Mutating a helical minibinder against ribonuclease VapC

The starting design is an 84-residue minibinder that lays its first helix across a mostly helical face of the bacterial ribonuclease VapC, with its third helix supporting one edge. All the structures and binding effects here are inferred by computation, and none has been measured.

Target sequence: MRAYLDSDILIWHLRGEIRALDFIRSLQDSHAYALWIGALQRAEIIFFMRPSEEADTLLFLSEFKTAPVDQVIVDEAGSLYRRWRPSHGIDINDAILAATVMRTGGTLFTLNSKHYPMPGIVVKKAW

Starting binder sequence: QRHWFVVAIVTHMYKHKLKNMRKASAAARRRAASLLKKLIKIEKKVKKVEDDGDDDDEEAARESSALLKEFYSLAREFRAAERQ

This is the structural model for those sequences.
């Protein structure tokens, strides 16, 4: 089964947060998950890494598969964004990640589960 | 501190990759296991260097950089063995 990690978990790990390390290790130890990220969550890390961080960051990200975004996912995400933006303040990256998880199946792990109220996805708070 | 977090999680993931090399040859599995032992040793050295060093320790920074270069090289060899 796919475990999708939201960028907040990955960013905390790169900043040295032990709870993120323990969480990622627990997913591997469960034997239940393959580790995945959304394309835009990967972009949030790649676009803003400093040159001194590049080797570590790319090594870390090499342990995750990245789900592509196609037109169908974008159109579904647009519907989610229009539906849930007014009540829950989700952004475009949240909507695209939610649509991605709906298409592929799996569990979405995040620190901000309130941004994923949609029926049809399994969302869990990481810690 | 920061480098250790990356090498620690990568080393942990490679333990799972080794366990899942059911279709690999016995020689490939032995090579991967040998490489993993070296990676674990480097991970422990990185942690000690980062735990013991401070911002002004140029010798610690050079040691950490050398350890990381070795880690990256061995990690590439591990991935190559995994493909066999």
């Amino acid at each position: 089964m796919r475990a999708y990690l939201d960028s907040d978990i990955l960013i905390w790990h790169l900043r040295g947060e032990i709870r993120a390390l323990d969480f990622i290790r627990s997913l591997q130890d469960s034997h239940a998950y393959a580790l995945w990220i959304g394309a835009l969550q990967r972009a949030e890390i790649i676009f803003f890494m400093r040159p001194s961080e590049e080797a570590d960051t790319l090594l870390f990200l090499s342990e995750f598969k990245t789900a592509p975004v196609d037109q169908v996912i974008v159109d579904e995400a647009g519907s989610l964004y229009r539906r849930w933006r007014p009540s829950h303040g989700i952004d475009i990256n949240d909507a695209i990640l939610a649509a991605t998880v709906m298409r592929t199946g799996g569990t979405l792990f995040t620190l901000n589960s309130k941004h994923y109220p949609m029926p049809g996805i399994v969302v869990k708070k990481a810690w | 501190q920061r480098h250790w977090f990356v090498v620690a999680i990568v080393t942990h993931m490679y333990k799972h990759k080794l366990k899942n090399m059911r279709k690999a040859s016995a020689a490939a599995r032995r090579r991967a296991a040998s490489l993993l032992k070296k990676l674990i040793k480097i991970e422990k050295k990185v942690k000690k260097v980062e735990d013991d060093g401070d911002d002004d320790d140029e010798e610690a920074a050079r040691e950490s950089s050398a350890l990381l270069k070795e880690f990256y090289s061995l990690a590439r060899e591990f991935r190559a063995a995994e493909r066999q």

On binder helix 1, F5, V6, I9 and V10 cover a patch that includes target H13, L21, L59 and F60. Further along, H12 and H16 hydrogen bond to target D29. From helix 3, F71 and Y72 rest on target L59, while binder K17 and R79 form salt bridges with target E63. Each mutant is made from the running best, initially this design, and compared with it.

1. R2K and F71V. Binder R2 is a loop residue with no steady target contact, and F71 in helix 3 leans on target L59. The mutant is predicted to bind more weakly and is dropped. It has no reliable pose. Valine may cover L59 poorly, but the two effects cannot be separated.

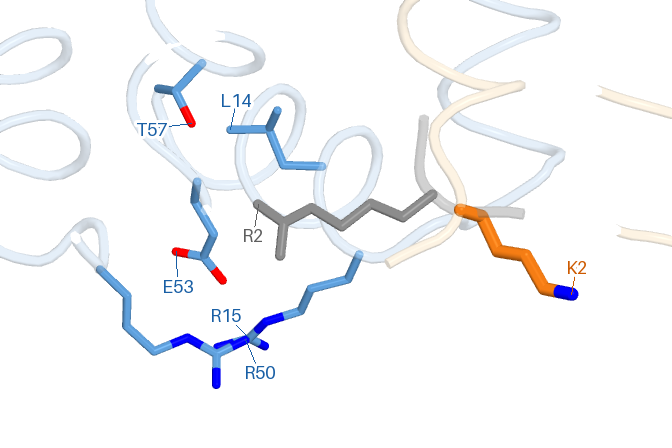
R2K, with the old side chain in gray, the new one in orange, and target L14, R15, R50, E53 and T57 in blue. Dashes in these pictures mark polar contacts in a single prediction; some don't hold up in repeat predictions, and the text doesn't count them.

2. I9K. This helix 1 isoleucine sits among target H13, L21, I24, R25 and F60. Lysine is predicted to destabilize the complex, so I9 stays. The new contacts are uncertain, but burying a long, charged side chain near target R25 is probably costly.

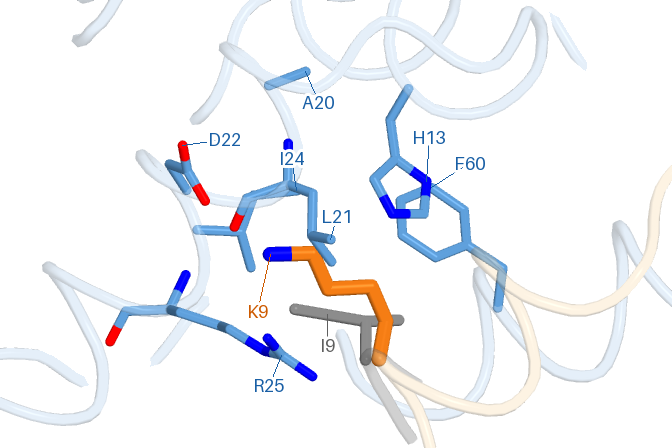
I9K laid onto the earlier design's pose, with target H13, L21, I24, R25 and F60.

3. R2M. The loop arginine, which has no lasting partner on the target, now changes alone. Predicted binding weakens, and the mutation is discarded. The binder cannot be placed with confidence, and the contacts do not explain the loss.

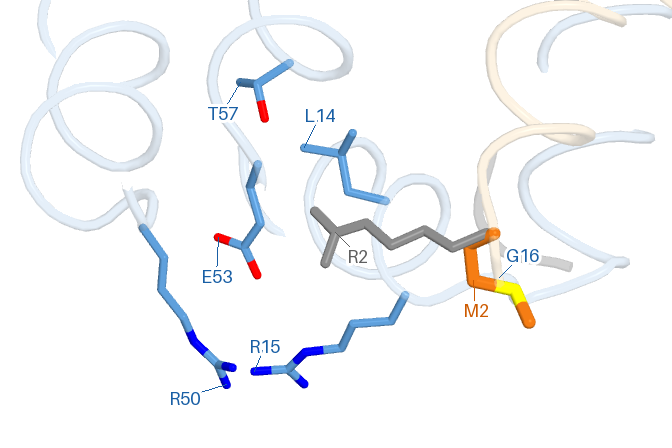
R2M near target L14, R15, G16 and E53.

4. F5Y and K17F. In helix 1, F5 lies against target H13, G16, E17, I18 and L21, while K17 pairs with target E63. Together the mutations are predicted to destabilize the complex, and neither is kept. No dependable pose emerges. The added hydroxyl may fit badly, or the loss of the lysine's charge may matter.

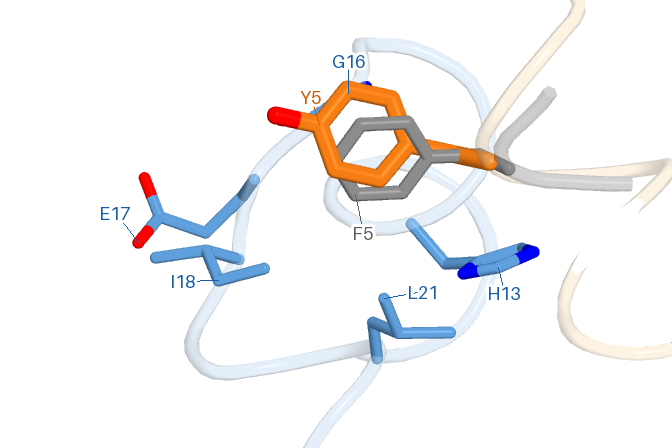
F5Y beside target H13, G16, E17, I18 and L21.

5. F5H and F71L. Binder F5 covers the area around target G16, and F71 touches target L59. This mutant is also predicted to bind more weakly and is set aside. Its placement is unresolved, though both replacements offer less nonpolar surface, which could contribute.

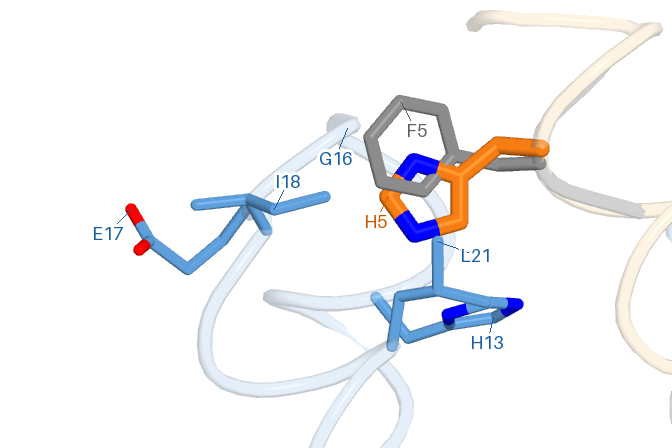
F5H beside target H13, G16, E17, I18 and L21.

6. R2S and R79E. Binder R2 makes no persistent contact, whereas R79 in helix 3 forms a salt bridge with target E63. The pair is predicted to destabilize the complex, leaving the starting design as the running best. There is no trustworthy pose, but repulsion between the new glutamate and E63 is a reasonable guess.

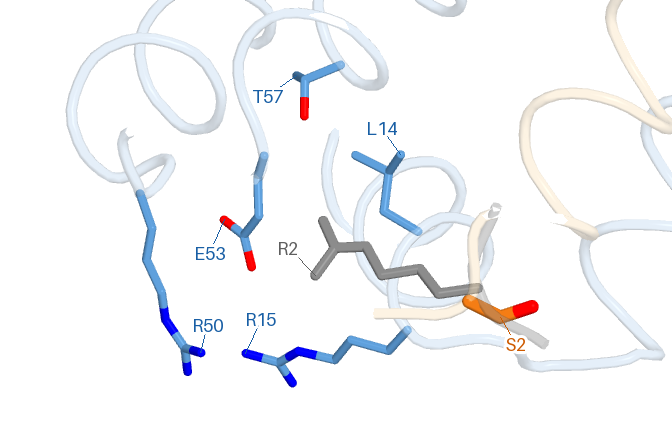
R2S near target L14, R15, R50 and E53.

7. F5N and Y14F. In helix 1, F5 contacts target H13, L21 and the G16 to I18 stretch, and Y14 rests on target E63. The mutant is predicted to bind more tightly and becomes the running best. N5 packs against target H13 and G16 and makes hydrogen bonds with H13 that involve the backbone of each partner. F14 still touches E63, and binder Q1 now reaches target L14, E53 and T57. The new hydrogen bonds plausibly anchor the start of the helix, although Y14F may share the credit.

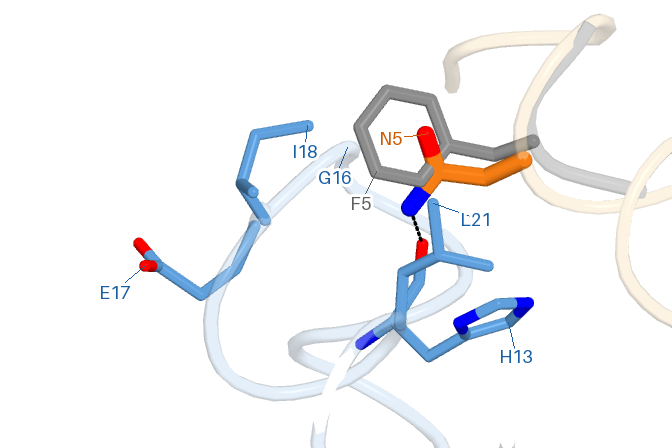
F5N beside target H13, G16, E17, I18 and L21.

8. L68H. This helix 3 leucine only grazes target D56. With histidine, the binder is predicted to bind more weakly, so L68 stays. No clear pose is available, but a polar ring may be a poor substitute where the binder needs nonpolar packing.

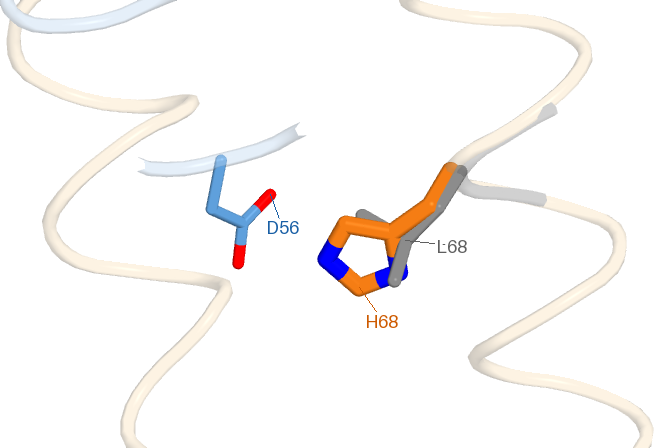
L68H next to target D56.

9. V6E. The helix 1 valine nestles against target D56, L59 and F60. Glutamate is predicted to destabilize the complex severely and is rejected. Its contacts cannot be assigned, but it would probably put a negative charge beside D56 and against hydrophobic side chains that cannot compensate for the water it sheds.

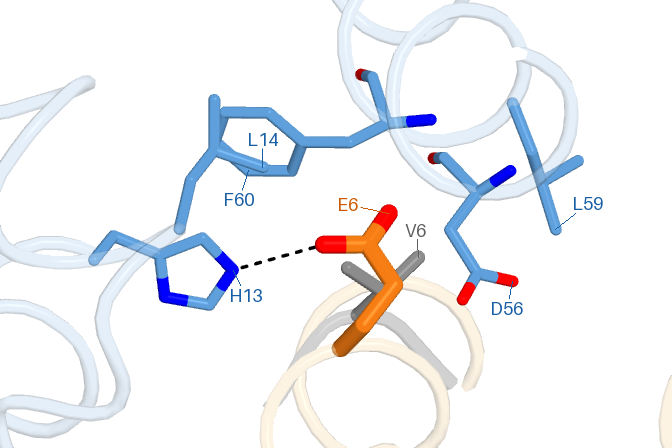
V6E with target H13, L14, D56, L59 and F60.

10. I9V and R79F. Binder I9 fills the space around target H13, L21 and F60, while R79 hydrogen bonds to target S62 and pairs with E63. Predicted binding is far weaker, and both mutations are dropped. No convincing pose results. Phenylalanine cannot replace the arginine's polar interactions, which is a likely cost, but valine's share is unknown.

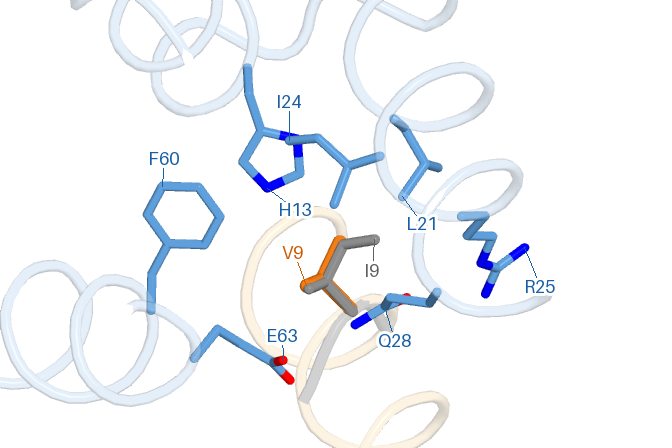
I9V among target H13, L21, I24, R25 and F60.

11. I9S. The same isoleucine, touching target H13, L21, I24, R25 and F60, changes on its own. Serine is predicted to stabilize the complex and is carried forward. S9 hydrogen bonds to target H13 and makes a backbone hydrogen bond with Q28. Binder N5 and A8 now pack against target L21, although the K17 salt bridge and the Y72 hydrogen bond to target D56 are lost. A small hydroxyl side chain may let the helix settle while satisfying H13, a combination neither lysine nor valine offers.

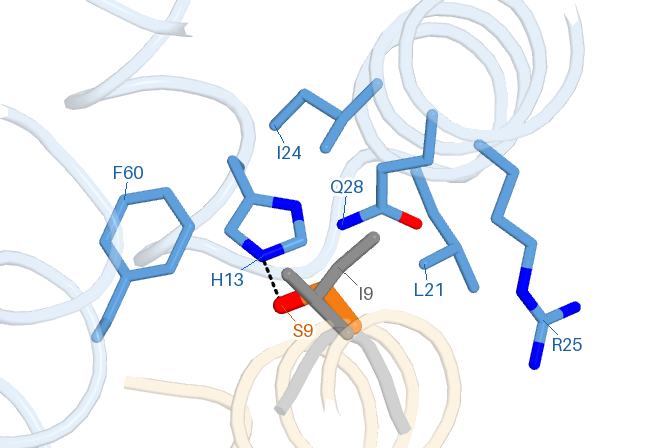
I9S among target H13, L21, R25, Q28 and F60.

12. F14S. In the running best, this helix 1 phenylalanine no longer has a consistent target contact. The mutant is predicted to bind much more weakly and is discarded. S14 has no steady contact either. Binder N5 loses a backbone hydrogen bond with target H13, while Y72 regains its bond to target D56. Direct contacts do not explain so large a loss, so a bulky residue here may support the binder's own fold.

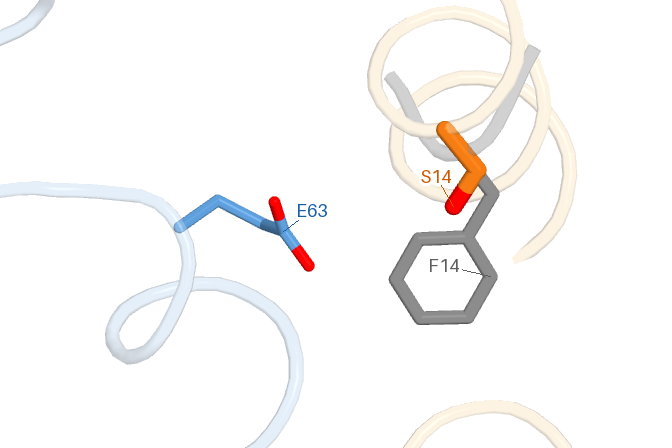
F14S with target E63.

13. V6D and H16F. In helix 1, V6 touches target D56 and F60, while H16 contacts target Q28 and H31 and hydrogen bonds to D29. The pair is predicted to destabilize the complex greatly and is not kept. The pose is uncertain. As with V6E, an acid beside D56 is the obvious suspect, though phenylalanine also cannot keep the bond to D29.

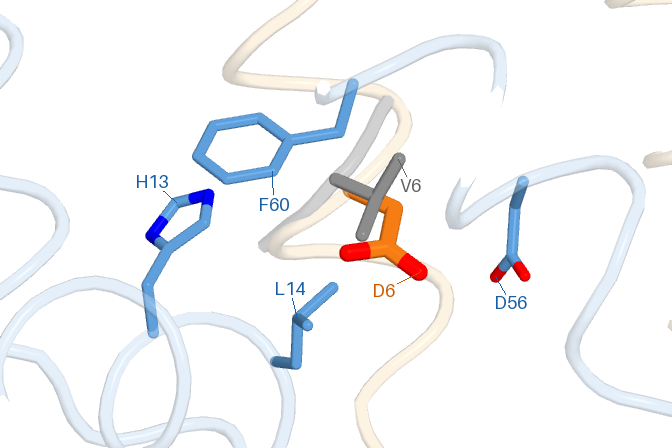
V6D laid onto the earlier design's pose, with target H13, L14, D56 and F60.

14. Y72R. This helix 3 tyrosine lies over target A55, D56 and L59. The mutant is predicted to bind more tightly and takes over as the running best. R72 keeps the contacts with A55 and L59, binder V6 regains L59, and binder F14 and K17 return to target E63. Arginine's long stem can still pack, and its charge may suit this acidic region, although it shows no salt bridge of its own.

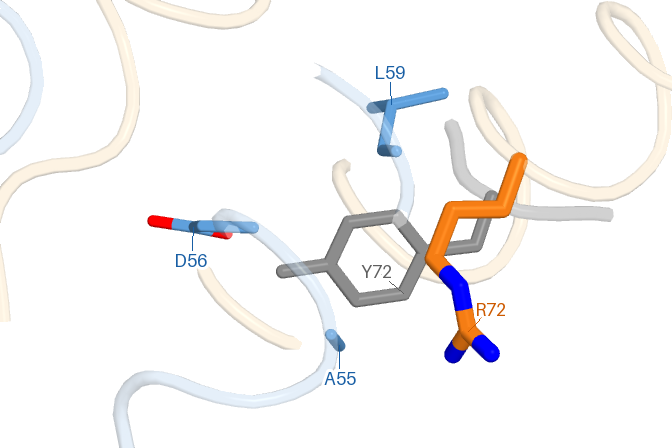
Y72R with target A55, D56 and L59.

15. F14L and L68F. Binder F14 rests on target E63, and L68 just brushes target A55, D56 and L59. The combination is predicted to stabilize the complex, and both mutations are kept. F68 packs properly against those same residues, while L14 hardly reaches E63. Binder S9 gains packing with target H13 and F60, and Q1 with D56, as N5 loses some contact with H13 and E17. The larger ring probably fills a gap, but neither mutation is tested alone.

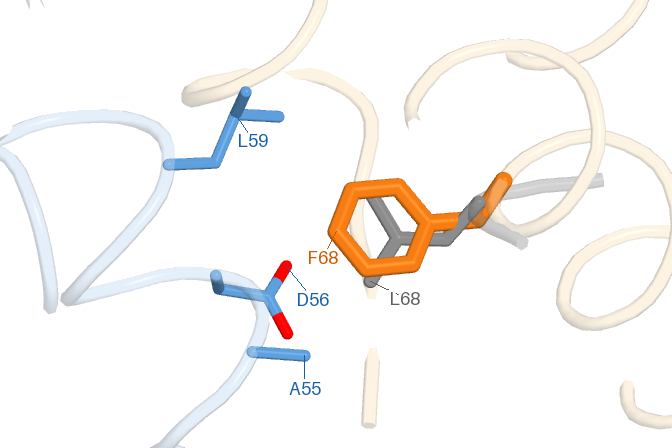
L68F with target A55, D56 and L59.

16. H16Y and L39M. Binder H16 hydrogen bonds to target D29 and the backbone of Q28, while L39 in helix 2 has no regular target contact. Predicted binding is essentially unchanged, so the running best stands. Y16 lies against target Q28 and H31 without those bonds, and binder M13 loses its backbone hydrogen bond with Q28. The added packing may roughly offset the lost polar contacts.

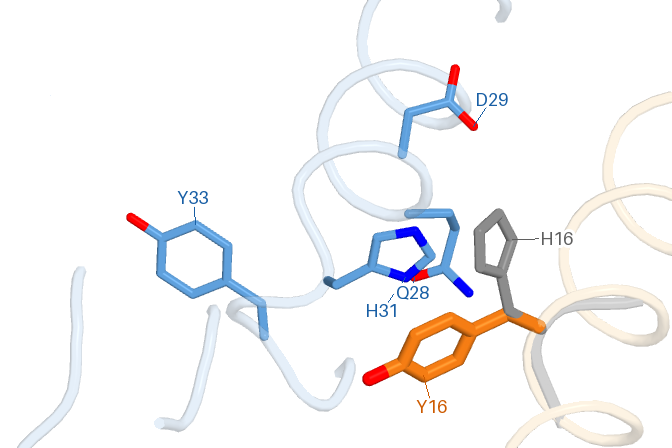
H16Y with target Q28, D29, H31 and Y33.

17. R72F. The helix 3 arginine now packs only against target A55. The mutant is predicted to bind more weakly, so R72 stays. F72 touches both A55 and L59, and binder N5 gains contacts, but S9 loses its packing with target H13 and F60, and M13 its backbone bond with Q28. Since arginine beats both tyrosine and phenylalanine, charge or flexibility may matter more here than aromatic surface.

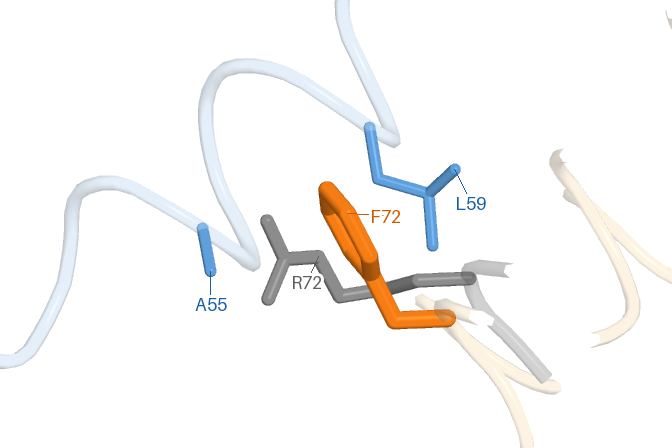
R72F with target A55 and L59.

The best design overall is mutant 15, which carries F5N, I9S, Y14L, L68F and Y72R. It is predicted to bind far more tightly than the starting design, and its interface is modelled with confidence.

Final binder sequence: QRHWNVVASVTHMLKHKLKNMRKASAAARRRAASLLKKLIKIEKKVKKVEDDGDDDDEEAARESSALFKEFRSLAREFRAAERQ

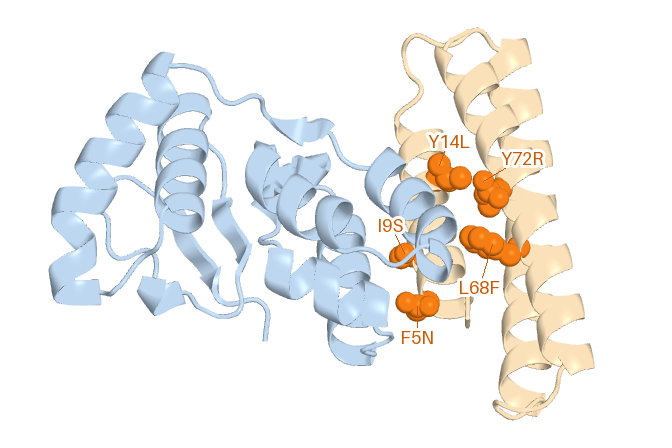
The final complex, with the target in pale blue, the binder in pale orange and the side chains that differ from the start as orange spheres.

Against VapC, the predictions favor a nonpolar center with well-placed polar contacts around it. Binder V6, V10, F68 and F71 gather on target L59, while M13 reaches target L35, F60 and F64. Near target H13, the preferred design uses small hydrogen-bonding side chains, asparagine at binder position 5 and serine at 9, though only serine is tested alone. Binder H12 and H16 engage target Q28 and D29, and tyrosine appears tolerated at 16. Charges complete the rim, with binder K17 and R79 meeting target E63, binder E43 meeting target R25, and arginine preferred over an aromatic ring at binder position 72.

The predictions argue against an acid at binder position 6, lysine at 9, histidine at 68 and, less cleanly, replacing R79 or shrinking F71. They also favor keeping R2 and a bulky hydrophobic residue at 14, so a position with little target contact is not necessarily free to change.